User: An arginine on a strand, beside a patch of phenylalanines, marks this site on an Arc-like DNA binding domain-containing protein from Roseobacteraceae. How do mutations in an 81-residue minibinder fare against it?

Target: MTQPENRTFKDQFMLRLPDGLRDRVKDAAEKNGRSMNAEIVQLLEREYPEDTYTAEDFLALLATVTNAPSLDDQINAEETLNKTLQHLRFDFSAHIVNGAVTFLRNGDK

Starting binder: SSEVEKKIKEVAEEFAKSLDEESAERLRRIVNNPELSPKEKIAKAFVVVLDNAKSKEEFFEVFKSYGELKKAEHEEERRAQ

Backbone model:
């Protein structure tokens, strides 16, 4: 089933809470002037912050591959770049073809 | 003007079609700036276009285009040796 994109439908799961905790979270959320969902999300974001990369950070990673002084250095830089792309949940990866870097979707050839 | 610079302009014009007017103008200023080397043009254009990408598909297209430009640059440098 397709729904219009909306932050309330993006990722959902059921959370079972011990007796009394739901009410305590609700009371804290009201004191902070926000919904229970917003209260919980802020706590989770504090404990599990996103890793972030700027465009400049990506450019620096790409430069390690494209400016590598040897094929061995280029392969090592490629592995680091691909680990970073995987960590950040991208669905494509770098590949070295004839000394040049190419990007392909994971699972494509 | 080199083959690489021609390709940089072609790729930049394709991305400019999907950018807002201000970002597209910034991209064109970069690629048409005679004081920037091809390497500098590719780097600065990458930042403008990637900062405007909003989906995994757009990210892929930016990285793919970067690879194509660096490949062209690499091939030109190899032939000059």
């Amino acid at each position: 089933m397709t729904q219009p994109e909306n932050r309330t439908f993006k990722d959902q799961f059921m959370l079972r809470l011990p007796d009394g905790l739901r009410d305590r979270v609700k009371d804290a959320a009201e004191k902070n002037g926000r919904s229970m969902n917003a209260e919980i999300v802020q706590l989770l974001e504090r404990e599990y912050p996103e890793d972030t990369y700027t465009a400049e950070d990506f450019l620096a990673l790409l430069a390690t591959v494209t400016n590598a002084p040897s094929l061995d250095d280029q392969i090592n830089a490629e592995e680091t770049l691909n680990k970073t792309l995987q960590h950040l949940r991208f669905d494509f990866s770098a590949h070295i073809v004839n000394g040049a870097v190419t990007f392909l979707r994971n699972g494509d050839k | 003007s080199s083959e690489v610079e021609k390709k940089i302009k072609e790729v930049a014009e394709e991305f400019a079609k999907s950018l807002d007017e201000e970002s597209a103008e910034r991209l064109r200023r970069i690629v048409n700036n005679p004081e920037l080397s091809p390497k500098e043009k590719i780097a600065k254009a990458f930042v403008v276009v990637l900062d405007n990408a909003k989906s995994k598909e757009e990210f892929f297209e930016v990285f793919k285009s970067y690879g194509e430009l660096k490949k062209a640059e690499h091939e030109e440098e190899r032939r000059a040796q």

Reply: Every structure and outcome here is computed, not measured in an assay. Each round mutates the binder and is compared with the working design, the best so far.

User: Binder E57 forms a salt bridge with target R105, and K70 rests on target T66. Is E57D+K70Q expected to enhance or reduce affinity?

Reply: Expected to enhance it, so this becomes the working design. D57 keeps the bridge, despite lying near target D91, and Q70 still meets target T66. Binder K56 and F59 gain contacts, suggesting closer seating, though neither mutation can be credited alone.

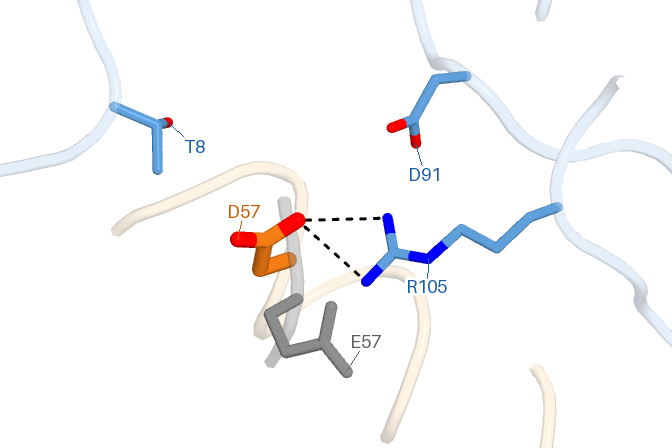
E57D near target D91 and R105, with the old side chain gray, the new orange and target residues blue. These views use one predicted model apiece and draw its polar contacts as dashes; the discussion ignores those that don't recur across predictions.

User: Consider F60K+Y66A+K71R. F60 packs against target F92, F103, L104 and R105, Y66 against target L59 and L62, and K71 against target A100. Does it raise, lower or preserve binding?

Reply: It lowers predicted binding sharply, leaving no reliable pose. Removing aromatic rings and bringing a positive charge toward target R105 are plausible causes.

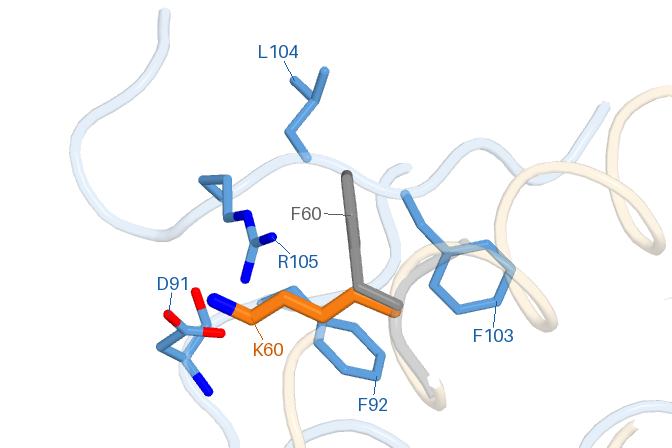
F60K, overlaid on the earlier pose, near target F92, F103 and R105.

User: Tell me whether K54M+D57A+F63M affects binding. K54 has no steady contact, D57 pairs with target R105, and F63 sits among target F58, L62, F92 and F103.

Reply: It seems to: predicted binding weakens greatly, and the binder's placement becomes uncertain. Alanine cannot form the salt bridge, and methionine may fill the aromatic pocket poorly.

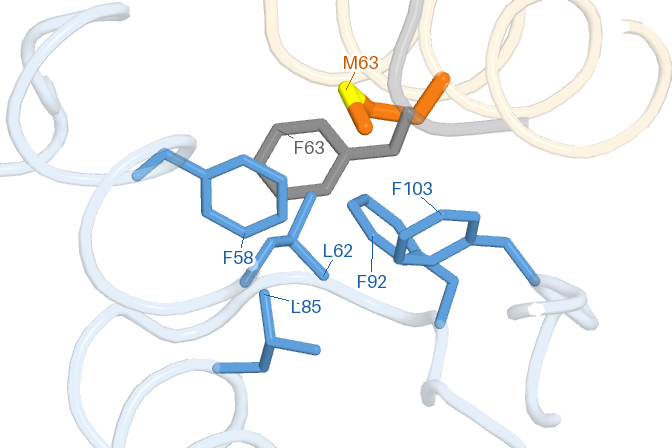
F63M among target F58, L62, F92 and F103.

User: K9 and V11, in binder helix 1, make no steady contact, while K71 touches target A100. Should K9A+V11I+K71Q go into affinity maturation?

Reply: Yes; it seems to boost predicted binding and becomes the working design. Q71 hydrogen-bonds to the backbone of target V97, A100 and V101, and binder Y66 and H74 gain hydrogen bonds to target T66 and N98. Glutamine's amide, both donor and acceptor, suits exposed backbone. A9 and I11 stay off the interface, but could contribute indirectly.

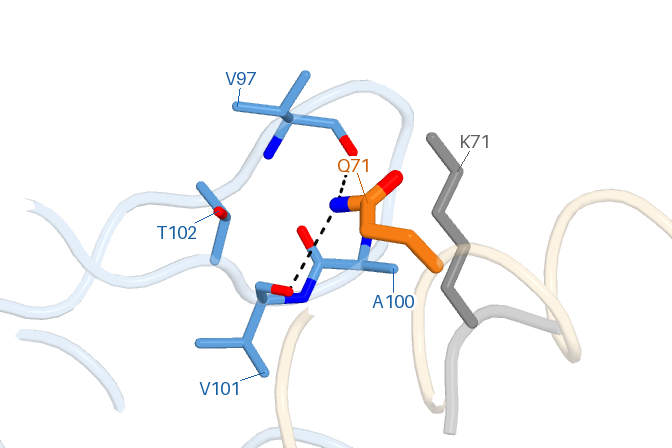
K71Q beside target V97, A100 and V101.

User: V47 touches target A55, E56 and L59, F59 touches target F58 and F90, and F63 fills its pocket. Label V47M+F59V+F63S as gain, loss or neutral.

Reply: A large predicted loss. M47 keeps its partners, but V59 loses target F58, and S63 loses both target F58 and L62, as does binder F46. Smaller side chains probably leave the hydrophobic center underfilled.

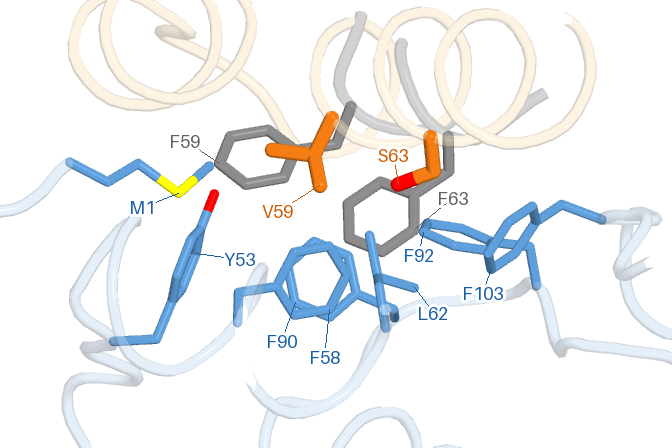
F63S and F59V near target F58, L62, F90 and F92.

User: L50 lies against target A55 and F58, D51 sits near the like-charged target E56, and K64 grazes target F103. Is L50Q+D51L+K64R predicted to strengthen or weaken binding?

Reply: Predicted to weaken it greatly. Q50 loses target F58, L51 finds no steady partner, and R64 remains marginal. A polar group beside the hydrophobic patch may outweigh any relief from charge repulsion.

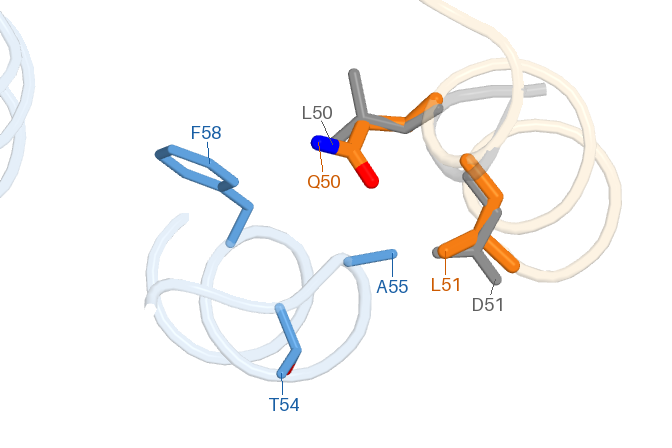
L50Q and D51L near target A55 and F58.

User: V47 covers target A55, E56 and L59, and K64 only brushes target F103. Is V47L+K64S expected to enhance or reduce affinity?

Reply: Expected to do neither, so the working design stays. L47 keeps the same partners and S64 remains peripheral, suggesting some latitude at both positions.

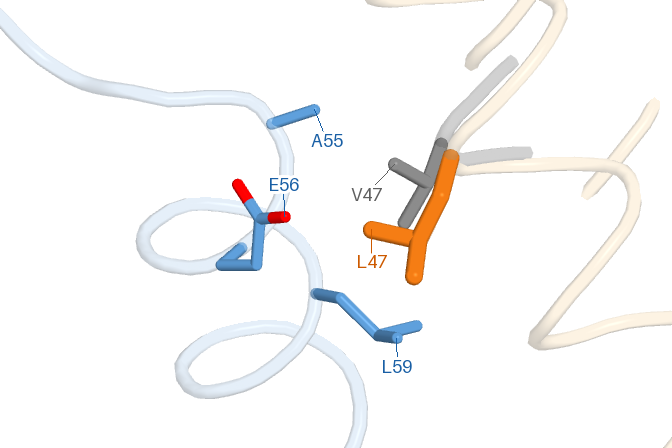
V47L against target A55, E56 and L59.

User: Consider V47L+L50V, where both old residues touch target A55 and L50 also reaches target F58. Does it raise, lower or preserve binding?

Reply: It preserves predicted binding and is not carried forward. V50 loses target F58, just as Q50 does, so that contact appears dispensable. Staying nonpolar may matter more.

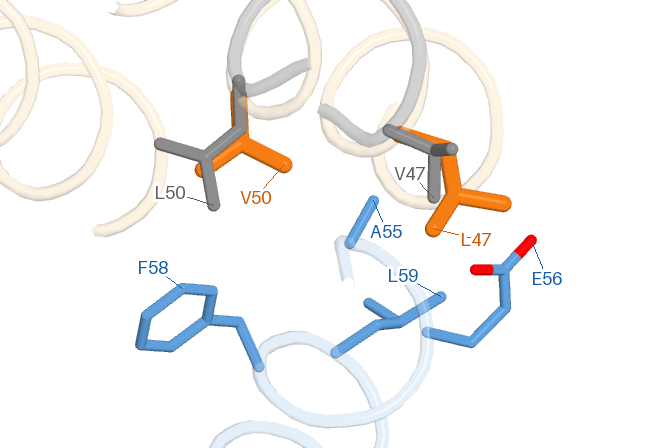
V47L and L50V near target A55, F58 and L59.

User: Tell me whether F46L+D51P+Q71N affects binding. F46 packs against target F58, L59 and L62, D51 is near target E56, and Q71 bonds to the target backbone.

Reply: It seems to: predicted binding falls steeply. L46 loses target F58, and the shorter N71 keeps its hydrogen bond only to target V101. P51 touches target A55 but may distort binder helix 3.

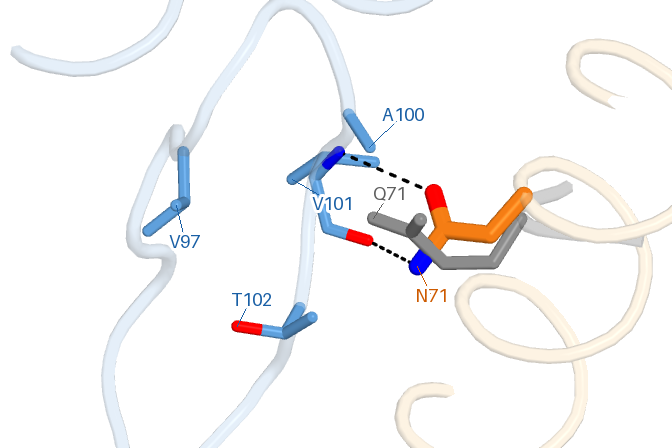
Q71N beside target V97, A100 and V101.

User: F59 contacts target F58 and F90, Y66 meets target L62, T66 and V101, and Q70 also touches that valine. Should F59H+Y66E+Q70H go into maturation?

Reply: No; it seems to undermine predicted binding badly, with no dependable pose. Polar or charged replacements for the aromatic rings probably suit these greasy surfaces poorly.

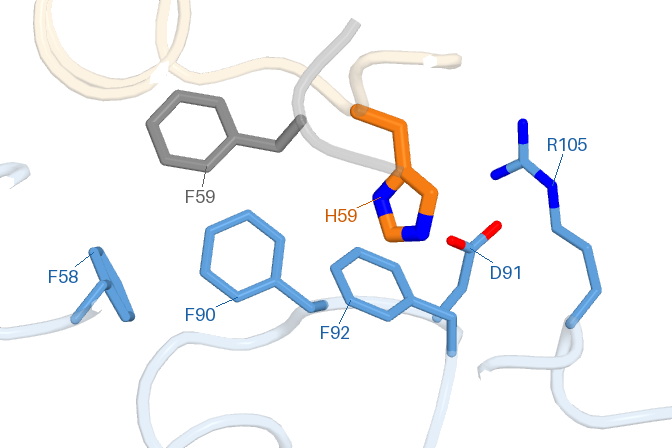
F59H, overlaid on the earlier pose, near target F58 and F90.

User: F60 and F63 both press on target F92 and F103. Label F60A+F63V as gain, loss or neutral.

Reply: A large predicted loss, without a convincing pose. Both replacements are nonpolar, so hydrophobicity alone appears insufficient: this surface probably needs the bulk and flat faces of rings.

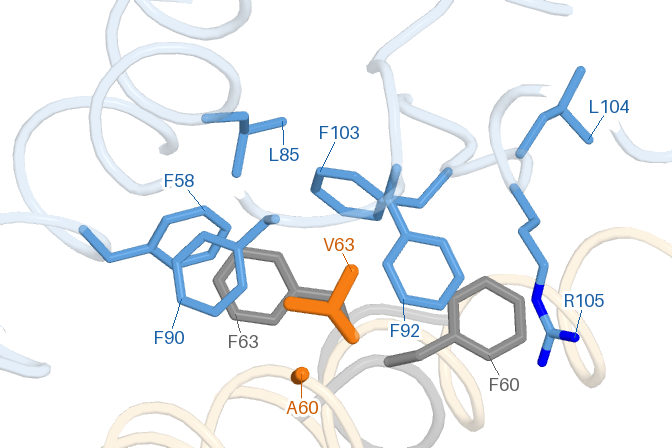
F63V and F60A near target F58, F92 and F103.

User: F59 rests on target F58 and F90, and Q71 bonds to the backbone of target V97, A100 and V101. Is F59I+Q71K predicted to strengthen or weaken binding?

Reply: Predicted to weaken it. I59 trades target F58 for F92. K71 still touches target A100, but the hydrogen bonds gained in round 4 disappear. That supports a role for glutamine, though I59 may share the blame.

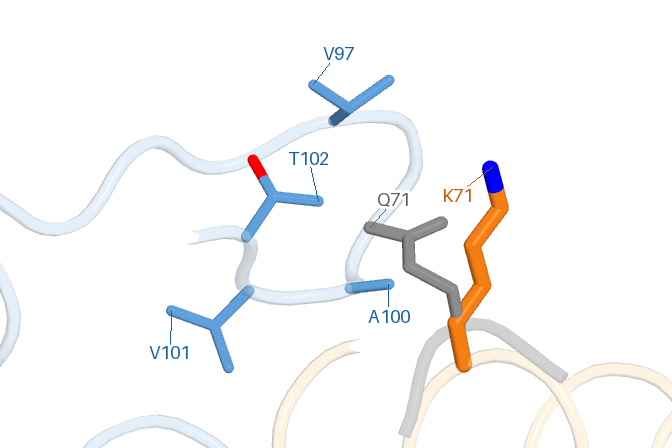
Q71K beside target V97, A100 and V101.

User: A43 touches target L59, D57 pairs with target R105, and F63 occupies the aromatic pocket. Is A43G+D57E+F63M expected to enhance or reduce affinity?

Reply: Expected to reduce it greatly. E57 keeps the bridge and M63 keeps its partners, so their contacts do not explain the drop. G43 nearly loses target L59, and binder F46 and V47 shed contacts, so glycine may loosen helix 3.

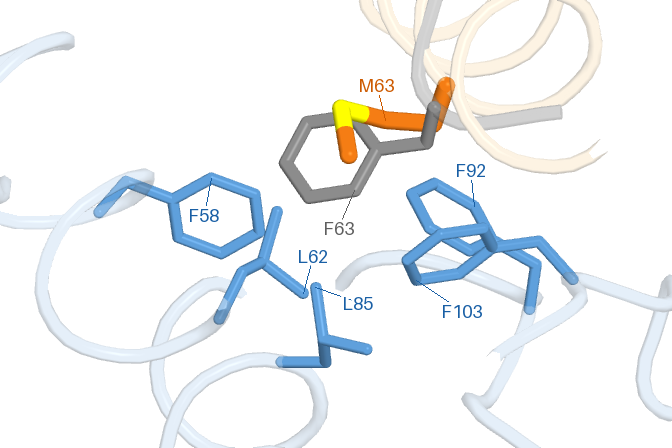
F63M among target F58, L62, F92 and F103.

User: Consider K56W+Y66M. K56 hydrogen-bonds to the backbone of target L88 and R89, and Y66 to target T66. Does it raise, lower or preserve binding?

Reply: It lowers predicted binding severely, and no trustworthy pose emerges. Tryptophan probably cannot mimic lysine's slender reach to the backbone, and methionine lacks tyrosine's ring and hydroxyl.

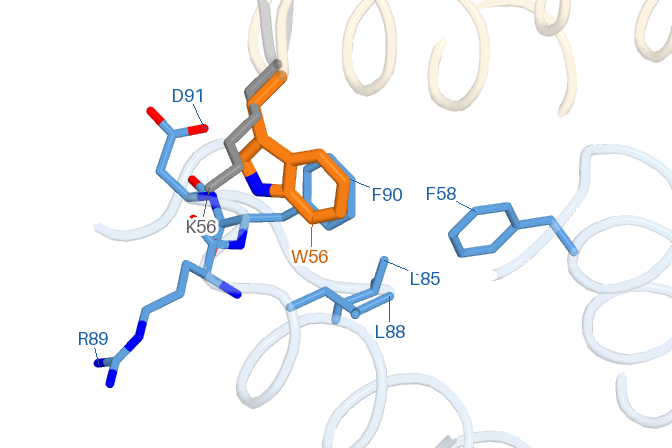
K56W, overlaid on the earlier pose, near target L88, R89 and F90.

User: Tell me whether A43S+Q70K affects binding. A43 contacts target L59, and Q70 contacts target V101.

Reply: It doesn't appear to in the prediction, so the working design stands. S43 keeps its contact, and K70 reaches target T66 and V101. Binder Y66 loses its hydrogen bond with no net cost, suggesting that bond is not essential.

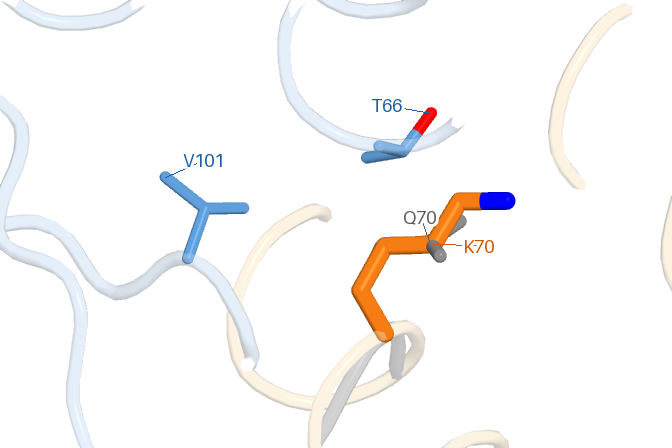
Q70K beside target T66 and V101.

User: D57 pairs with target R105, while Y66 packs against target L62 and V101 and bonds to target T66. Should D57L+Y66F go into maturation?

Reply: No; it seems to undermine predicted binding heavily. L57 hardly reaches target R105, and F66 contacts target L59 and L62 but loses T66 and V101. Since round 15 tolerates losing the hydrogen bond, the missing salt bridge is the likelier cause, though it is not isolated.

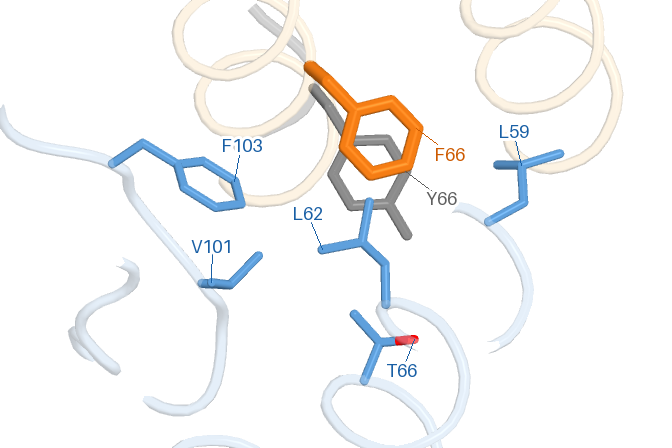
Y66F near target L59, L62, T66 and V101.

User: Which design comes out best, and what does this target want?

Reply: The round 4 design, carrying K9A+V11I+E57D+K70Q+K71Q, has a confidently modelled interface and is predicted to bind far better than the start.

Final binder: SSEVEKKIAEIAEEFAKSLDEESAERLRRIVNNPELSPKEKIAKAFVVVLDNAKSKDEFFEVFKSYGELQQAEHEEERRAQ

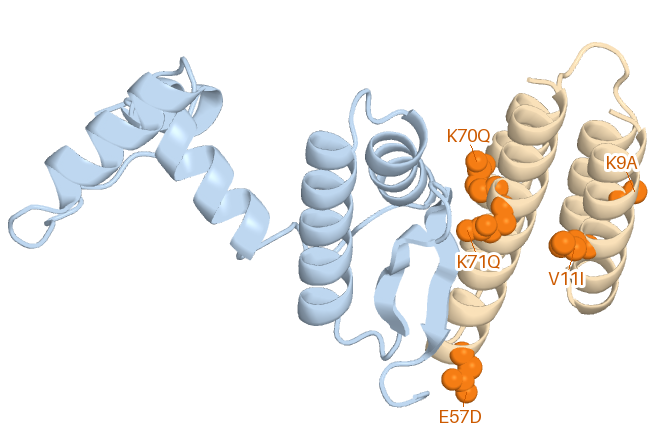
The final complex, with the target pale blue, the binder pale orange and mutated side chains as orange spheres.

The predictions favor an aromatic center, with binder F46, F59, F60, F63 and Y66 covering the hydrophobic surface around target F58, L62, F90, F92 and F103. Around it, they favor an acid at binder position 57 for target R105, K56 for the backbone of target L88 and R89, and Q71 for the backbone of target V97, A100 and V101.

There appears to be room for leucine at binder 47, valine at 50, serine at 43 or 64, and lysine at 70. The predictions disfavor shrinking the aromatics or making them polar, removing the acid at 57, and putting glycine or proline in helix 3. Because the mutations come in groups, each single-position preference remains an inference.